# Learning a cupin-domain surface, one candidate at a time

Target, a cupin domain-containing protein from Actinocorallia (possibly one domain of it): MSFVVHVADAVLEASGDGTAAAVLHEAGGVERGIWEIEPGTATDIEADEIFVVIEGRATIVIEDGPTLEVGPGDVCVFDKGARTTWHVHERLRKVYQITGSGG

Binder, an 87-residue minibinder and the first parent sequence: ETLVERLRRNDRFRIEEERPLSPDVLRVRFVQRYRPAGSDEDVDLPVTLVLERGADGRTYVRSLRVRAPGDFPNEEMRRVRDAILSQ

Predicted complex (target, then binder):
């Protein structure tokens, strides 16, 4: 099915932990969607992922790696297994693509 | 003994939800009681853990997210993540 979504207007399903998401497309082990996180601190173990920030600002500290500053218009890439800490300064909304298996 | 069973035996972790997302994927939501360095008070940190059984029959951590209030220090966030992964 073909469609268009205005990212800022998308209705996301809240997780109850200050994040929300909508999966837009999933095929061949690849998931694509919109994700949002409220200000605060979170630690994650990442999948192979590329995303573009639409709104918000965060500092992402990668263990044994760089510290990234991200904001609207920035593209960020994670290798699978990256251990990150997100310091979310302004509510952040991103469009992402991830490869599904952990591993 | 599974990771979920080990979490259940540890009174620092309180499981709130175990939800199969598919035959091979399980989401576990729990609270980790954590004492920050230099603090005399515990904080409760929500955790979302997604486990996946791979084609090799092993269980993998697909994702792990810990939420903390405010601007939690990086070293503390590493310790809370590692405490879960060491189970």

Q: What does the binder face?

A: The site combines a target loop, Ser15 to Gly18, with strand residues Thr19, Ile37 and Gly40 to Ile45, the connecting Glu38 and Pro39, and nearby Thr85 and His87. Acidic Asp17 and Asp44 sit among small and polar neighbours. The starting binder lays its strand 4 along the target's edge, pairing backbone to backbone, while the following loop and helix 2 reach towards His87.

Q: How should the results be read?

A: All structures and outcomes here come from computation; none is a laboratory measurement. Every mutation is in the binder. Each candidate is compared with the parent sequence, meaning the best design so far, and replaces it only if it is predicted to bind better.

## 1. Positions 65, 71, 74 and 81

Q: What do p.Arg65Ala, p.Asp71Gly, p.Asn74Leu and p.Arg81Asn do together? In strand 4, Arg65 forms a salt bridge with the target's Asp44 and packs against its Thr19 and Trp35. Loop residue Asp71 and helix 2 residue Asn74 hydrogen-bond to the target's His87, and Arg81, also in helix 2, pairs with its Glu63.

A: Predicted binding is reduced, so the parent sequence stays. The model gives no reliable placement for the new side chains. A likely reason is the combined loss of charged and polar groups, though the shares cannot be separated.

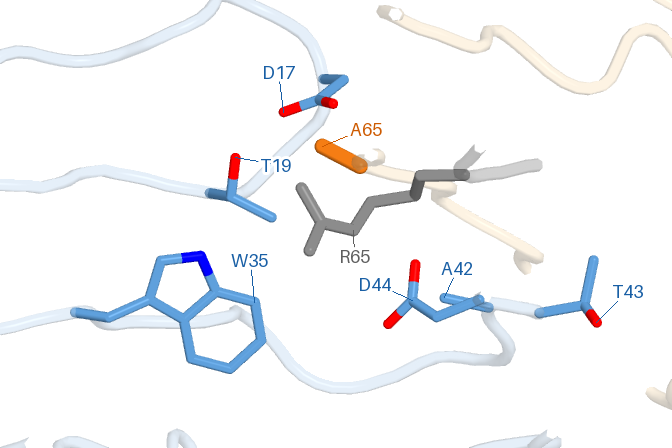
Close-up of p.Arg65Ala laid onto the earlier design's pose, with the old side chain gray, the new one orange and target residues Asp17, Thr19, Trp35, Ala42, Thr43 and Asp44 blue. Dashes in these pictures mark polar contacts in a single prediction; a bond that most other predictions lack is treated as absent in the text.

## 2. Positions 64, 65, 68 and 72

Q: How does the candidate with p.Leu64Met, p.Arg65Tyr, p.Ala68Gly and p.Phe72Leu fare? Leu64 pairs through its backbone with the target's Ile45, Arg65 bridges to Asp44, and Ala68 and Phe72, in the loop after strand 4, both bond to Thr41 through their backbones.

A: The modelled interface improves greatly, and this candidate becomes the parent sequence. The binder shifts: Met64 now pairs with the target's Thr43, and Gly68 with Pro39 and Gly40. Tyr65 packs among Asp17, Gly18, Thr19, Ile37 and Ala42 and hydrogen-bonds to the backbone of Glu38. Leu72 still packs on Thr41. Elsewhere, the binder's Arg27 gains a salt bridge with Asp17. Tyrosine probably suits this mixed surface because it offers both an aromatic ring and a polar hydroxyl, but the four mutations share the credit.

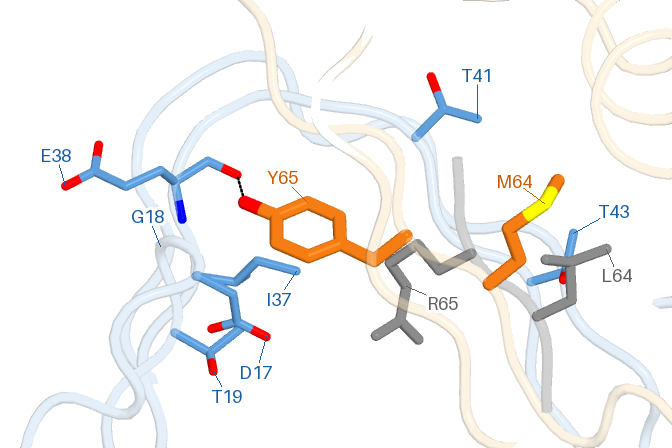
Close-up of p.Arg65Tyr and p.Leu64Met, with the old binder laid onto the new pose and target residues Asp17, Gly18, Thr19, Ile37, Glu38, Thr41 and Thr43 drawn.

## 3. Positions 27, 63, 65 and 71

Q: What follows from p.Arg27Glu, p.Ser63Glu, p.Tyr65His and p.Asp71Glu? Arg27, in strand 2, bridges to the target's Asp17 and bonds to the backbone of Ser15. Ser63 packs on Asp44, Tyr65 fills the surface described above, and Asp71 bonds to Thr41 and His87.

A: The predicted effect is strongly negative, and the parent sequence is kept. None of the replacements settles into a dependable position. Two of them bring negative charge close to the target's Asp17 and Asp44, where repulsion is a likely cost.

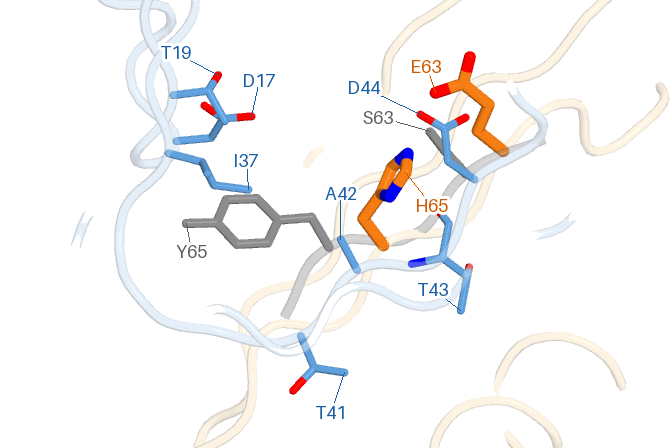
Close-up of p.Tyr65His and p.Ser63Glu laid onto the earlier design's pose, with target residues Asp17, Thr19, Ile37, Thr41, Ala42, Thr43 and Asp44 drawn.

## 4. Positions 27, 29, 67 and 72

Q: Can the interface take p.Arg27Leu, p.Arg29Leu, p.Arg67Gln and p.Leu72Pro? All three arginines lie near the target's Asp17: Arg27 bridges to it, while Arg29 and Arg67 pack against it. Leu72 packs on Thr41 and bonds through its backbone to Thr41 and His87.

A: This candidate is predicted to bind much worse, leaving the parent sequence in place. The new contacts cannot be assigned with confidence. Removing three positive charges around an aspartate is a plausible cause, with p.Leu72Pro possibly adding to it.

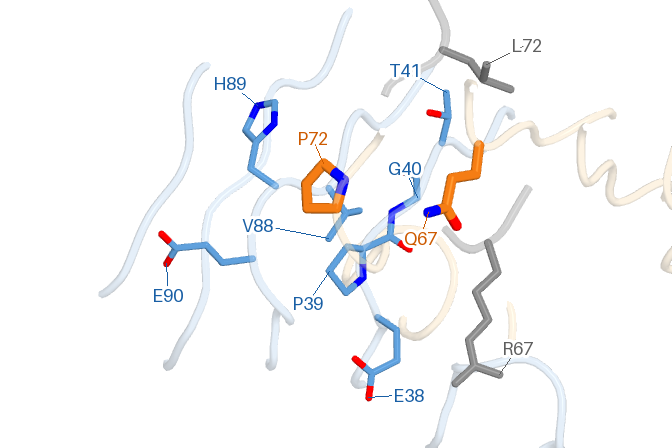
Close-up of p.Arg67Gln and p.Leu72Pro laid onto the earlier design's pose, with target residues Glu38, Pro39, Gly40, Thr41, Val88, His89 and Glu90 drawn.

## 5. Positions 62, 65, 68 and 71

Q: What is the result of p.Arg62Gln, p.Tyr65Phe, p.Gly68Ala and p.Asp71Gly? Arg62 only grazes the target's Thr43, Asp44 and Ile45. Tyr65 combines packing with a hydrogen bond to the backbone of Glu38, Gly68 pairs with Pro39 and Gly40, and Asp71 bonds to Thr41 and His87.

A: Affinity is expected to fall sharply, and the parent sequence remains. The model does not commit to a pose for the changed residues. Phenylalanine keeps the ring but lacks the hydroxyl, so it cannot make tyrosine's side-chain hydrogen bond; that may be part of the loss.

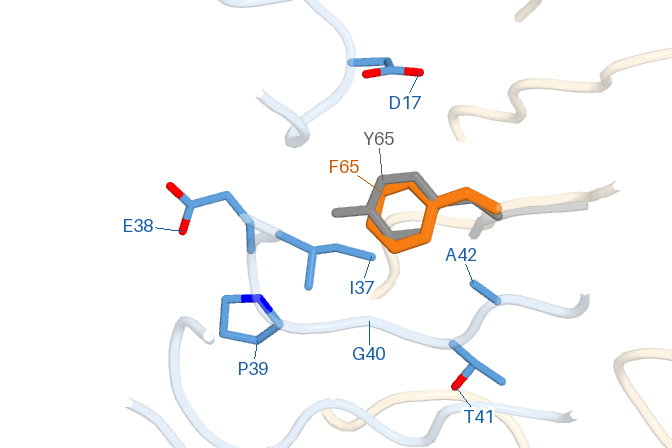
Close-up of p.Tyr65Phe, with target residues Asp17, Ile37, Glu38, Pro39, Gly40, Thr41 and Ala42 drawn.

## 6. Positions 66, 67, 71 and 72

Q: How do p.Val66Ile, p.Arg67Ala, p.Asp71Arg and p.Leu72Glu perform? Val66 pairs through its backbone with the target's Thr41, Arg67 packs on Asp17 and Gly18, Asp71 bonds to Thr41 and His87, and Leu72 packs on Thr41.

A: The modelled interface deteriorates badly, so the parent sequence carries on. Where the new side chains go is uncertain. Alanine gives up arginine's length and positive charge beside Asp17, which is one likely contributor among four.

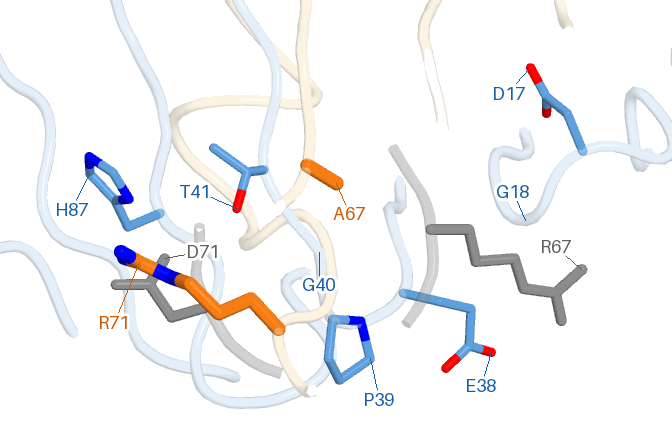
Close-up of p.Arg67Ala and p.Asp71Arg laid onto the earlier design's pose, with target residues Asp17, Gly18, Glu38, Pro39, Gly40, Thr41 and His87 drawn.

## 7. Positions 68, 71, 73 and 74

Q: What do p.Gly68Ala, p.Asp71Gly, p.Pro73Ser and p.Asn74His change? Gly68 pairs with the target's Pro39 and Gly40, Asp71 and Asn74 both bond to His87, and Pro73 has no lasting contact with the target.

A: Predicted binding is greatly reduced, and the parent sequence holds. Ala68 keeps its backbone pairing, but Gly71 touches Gly40 and Thr41 only lightly, and His74 just brushes Thr85. The hydrogen bonds to His87 from positions 71 and 74 are both gone, a probable part of the cost.

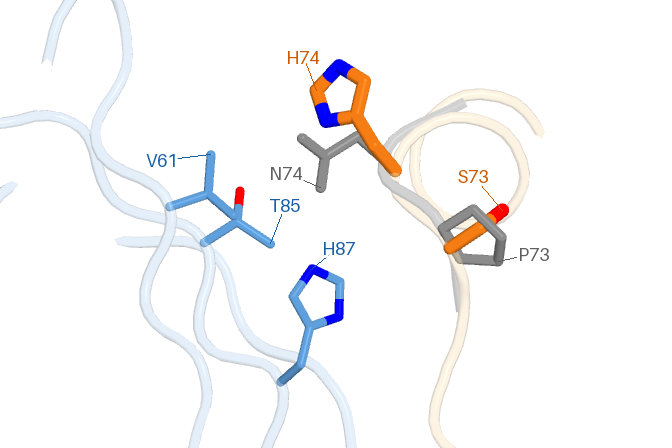
Close-up of p.Asn74His and p.Pro73Ser, with target residues Val61, Thr85 and His87 drawn.

## 8. Positions 27 and 66

Q: What is the effect of p.Arg27Tyr with p.Val66Thr? Arg27 holds the target's Asp17 and the backbone of Ser15, and Val66 pairs through its backbone with Thr41.

A: The pair is predicted to bind far worse, and the parent sequence is unchanged. Neither new residue is placed reliably. Tyrosine has no positive charge to pair with Asp17, which probably matters here.

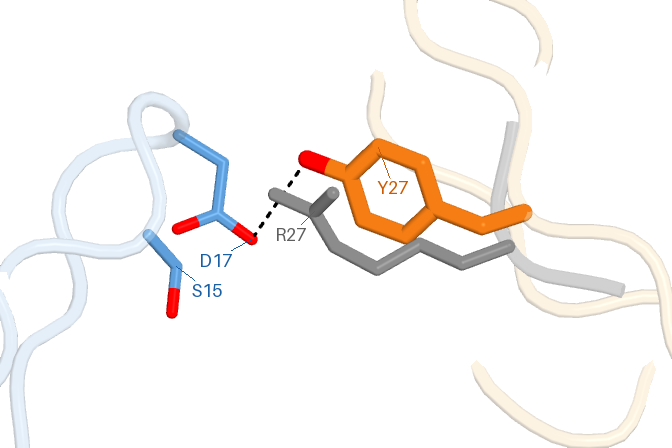
Close-up of p.Arg27Tyr, with target residues Ser15 and Asp17 drawn.

## 9. Positions 17 and 29

Q: Does the design tolerate p.Glu17Pro and p.Arg29Lys? Glu17, in strand 1, lightly touches the target's Ser15, and Arg29 packs on Asp17.

A: The predicted effect is strongly negative, so the parent sequence stands. No trustworthy contacts emerge for either replacement. Lysine keeps the positive charge, so charge loss is not the explanation; proline, which fits poorly within strands, may disturb the binder itself.

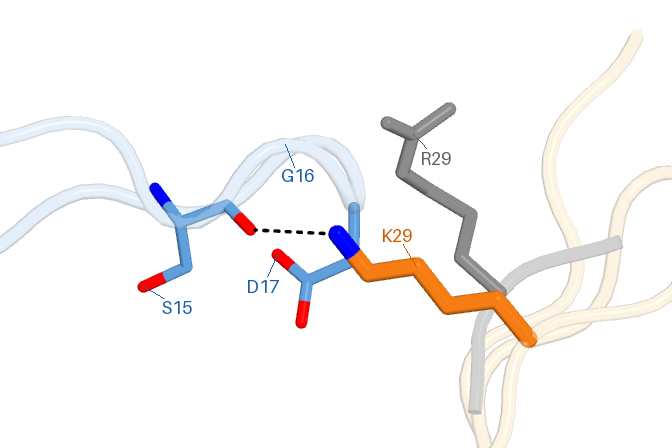
Close-up of p.Arg29Lys, with target residues Ser15, Gly16 and Asp17 drawn.

## 10. Positions 29, 62, 65 and 69

Q: What happens with p.Arg29Trp, p.Arg62Met, p.Tyr65Ala and p.Pro69Val? Arg29 packs on the target's Asp17, Arg62 and Pro69 make only slight contacts, and Tyr65 packs broadly and bonds to the backbone of Glu38.

A: The mutations are expected to reduce affinity by a large margin, and the parent sequence is retained. The replacements have no well-defined placement. Alanine removes both the ring and the hydroxyl of Tyr65, a likely but not isolated cause.

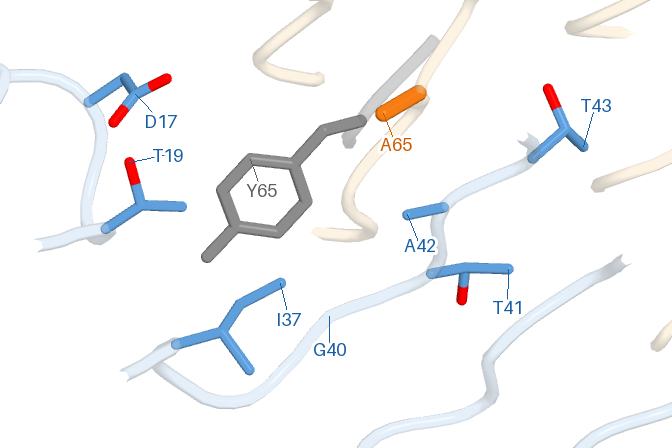
Close-up of p.Tyr65Ala laid onto the earlier design's pose, with target residues Asp17, Thr19, Ile37, Gly40, Thr41, Ala42 and Thr43 drawn.

## 11. Positions 68 and 71

Q: What do p.Gly68Ala and p.Asp71Gly do without other mutations? Gly68 pairs with the target's Pro39 and Gly40, and Asp71 bonds to Thr41 and His87.

A: Predicted binding drops steeply, and the parent sequence remains. Ala68 preserves the backbone pairing, while Gly71 retains only faint contact with Gly40 and Thr41, and the binder's Leu72 no longer packs on Thr41. Glycine has no side chain with which to replace the aspartate's bonds, but this pair alone cannot show which mutation costs more.

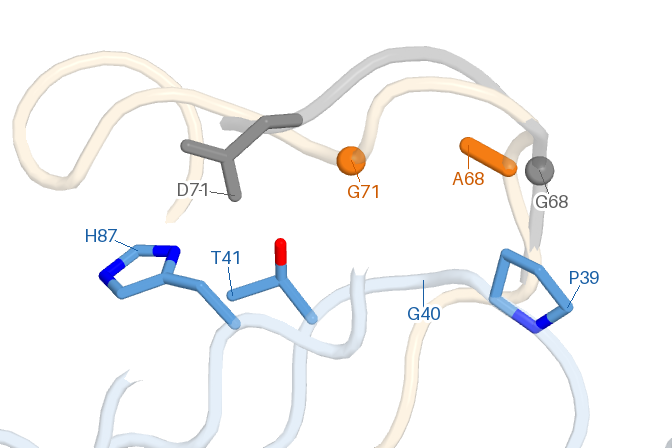
Close-up of p.Gly68Ala and p.Asp71Gly, with target residues Pro39, Gly40, Thr41 and His87 drawn.

## 12. Positions 66 and 70

Q: How does p.Val66Thr behave alongside p.Gly70Val? Val66 pairs through its backbone with the target's Thr41, which Gly70 touches only slightly.

A: The modelled interface is much worse, and the parent sequence is kept. Yet both residues keep their earlier contacts, and the one listed loss is packing between the binder's Met77 and the target's Ala42. The contacts do not explain so large a drop.

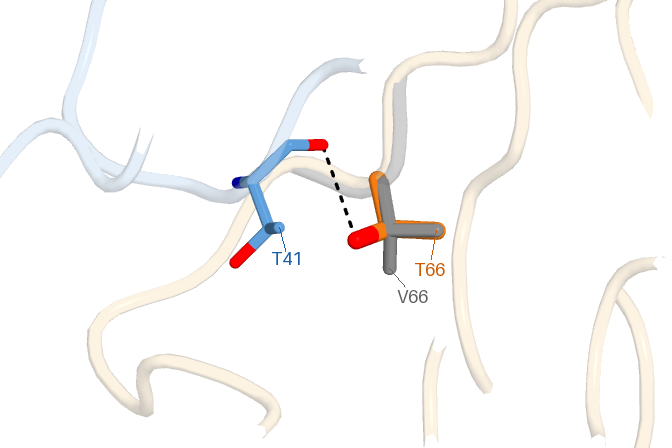
Close-up of p.Val66Thr, with target residue Thr41 drawn.

## 13. Positions 71 and 74

Q: What does p.Asp71Gly bring when joined by p.Asn74Asp? Asp71 bonds to the target's Thr41 and His87, and Asn74 also bonds to His87.

A: This candidate is predicted to bind better and becomes the parent sequence. Gly71 has only weak contact with Gly40 and Thr41, but Asp74 keeps the hydrogen bond to His87. Some packing by Arg67 and Leu72 is lost. An acidic group may suit the histidine, yet the contacts alone do not account for the gain, and neither mutation is tested alone.

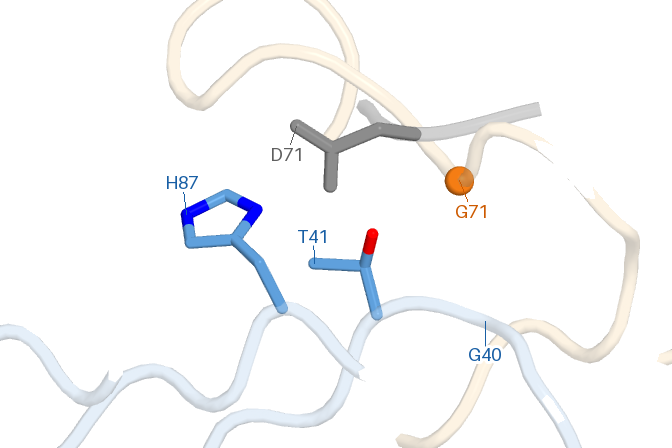
Close-up of p.Asp71Gly, with target residues Gly40, Thr41 and His87 drawn.

## 14. Positions 27, 48, 64 and 77

Q: Where do p.Arg27Tyr, p.Thr48Arg, p.Met64Leu and p.Met77Trp lead? Arg27 bridges to the target's Asp17, and Thr48, in strand 3, hydrogen-bonds to the same residue. Met64 pairs with Thr43, and helix 2 residue Met77 packs on Thr41.

A: Affinity is expected to be far lower, so the parent sequence stays. The model leaves the new contacts unresolved. Losing arginine's charge opposite Asp17 is again a reasonable suspect, though not the only one.

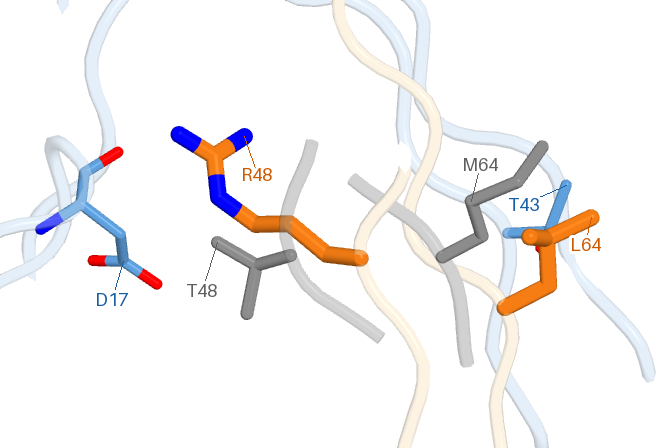
Close-up of p.Met64Leu and p.Thr48Arg laid onto the earlier design's pose, with target residues Asp17 and Thr43 drawn.

## 15. Positions 48 and 65

Q: Can larger aromatics serve, as in p.Thr48Tyr and p.Tyr65Trp? Thr48 hydrogen-bonds to the target's Asp17, and Tyr65 packs from Asp17 to Ala42 while bonding to the backbone of Glu38.

A: The predicted effect is strongly negative, and the parent sequence is retained. Trp65 still packs widely, but its hydrogen bond moves to the backbone of Asp17 and it leaves Gly18 and Thr19. Tyr48 packs on Asp17 without the former bond, and the binder's Arg29 loses its packing on Gly16 and Asp17. The extra bulk probably crowds this corner.

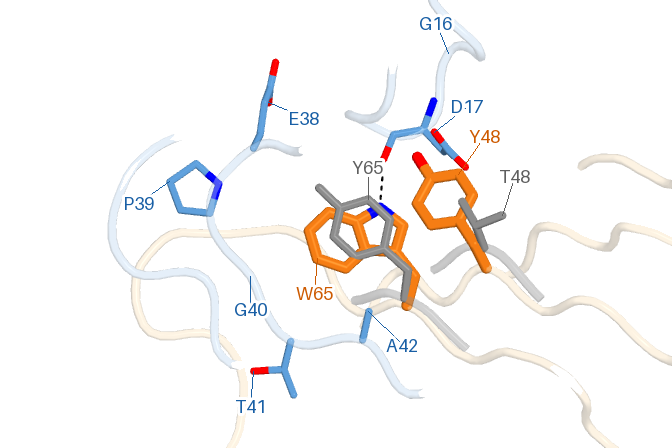
Close-up of p.Tyr65Trp and p.Thr48Tyr, with target residues Gly16, Asp17, Glu38, Pro39, Gly40, Thr41 and Ala42 drawn.

## 16. Positions 17 and 66

Q: What do p.Glu17Tyr and p.Val66Phe do? Glu17 lightly touches the target's Ser15, and Val66 pairs through its backbone with Thr41.

A: The candidate is predicted to bind much worse, and the parent sequence is unchanged. The pose shifts: Phe66 pairs with and packs on Thr43, and Met64 reaches Asp44 and Ile45. Arg27 loses both its Ser15 bond and its Asp17 salt bridge. Phenylalanine's size may favour this altered placement, though Tyr17 changes too.

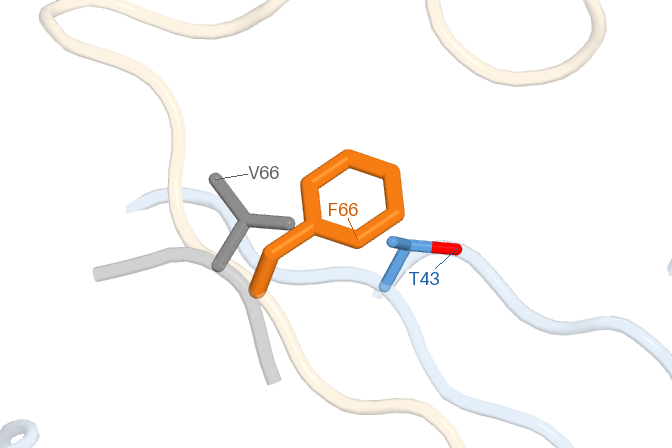
Close-up of p.Val66Phe, with the old binder laid onto the new pose and target residue Thr43 drawn.

## The overall best design

Q: Which design finishes ahead?

A: Candidate 13 does. It is predicted to bind far better than the starting design, with a confidently modelled interface, and it combines p.Leu64Met, p.Arg65Tyr, p.Ala68Gly, p.Asp71Gly, p.Phe72Leu and p.Asn74Asp.

Final sequence: ETLVERLRRNDRFRIEEERPLSPDVLRVRFVQRYRPAGSDEDVDLPVTLVLERGADGRTYVRSMYVRGPGGLPDEEMRRVRDAILSQ

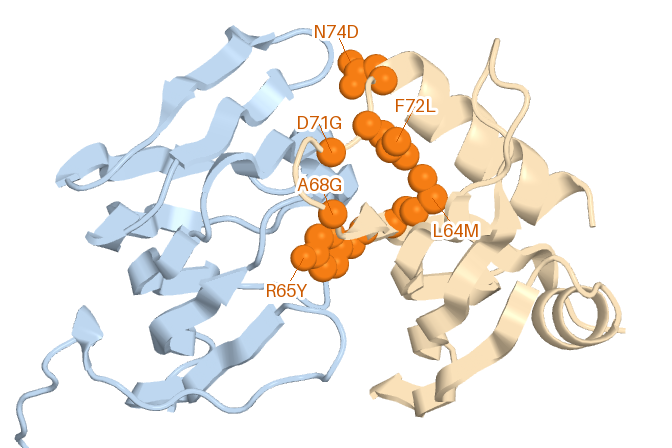
The whole final complex, with the target pale blue, the binder pale orange and the side chains that differ from the start shown as orange spheres.

## What this target wants from a binder

Q: Which positions carry the interface, and what does each need?

A: The predictions favor tyrosine at 65, where ring and hydroxyl are used together. Histidine, phenylalanine, alanine and tryptophan all appear in candidates that fare far worse, though always with other mutations. Around the target's Asp17, they favor arginine at 27, 29 and 67, with Thr48 adding a hydrogen bond. Strand 4 supplies backbone pairing through Met64 and Val66, continued by Gly68. In helix 2, Asp74 bonds to His87 and Met77 packs on Thr41.

Q: What is best avoided?

A: Negative charge facing Asp17 or Asp44 looks unwise, as does replacing Arg27 with an uncharged residue. Isoleucine, threonine and phenylalanine at 66 all occur in losing candidates, so valine is the safer choice, even where the contacts do not say why. Alanine at 68 loses each time, but always beside p.Asp71Gly, so the blame is unproven. Glycine at 71 succeeds only together with Asp74, which suggests keeping a polar partner for His87 when Asp71 is given up.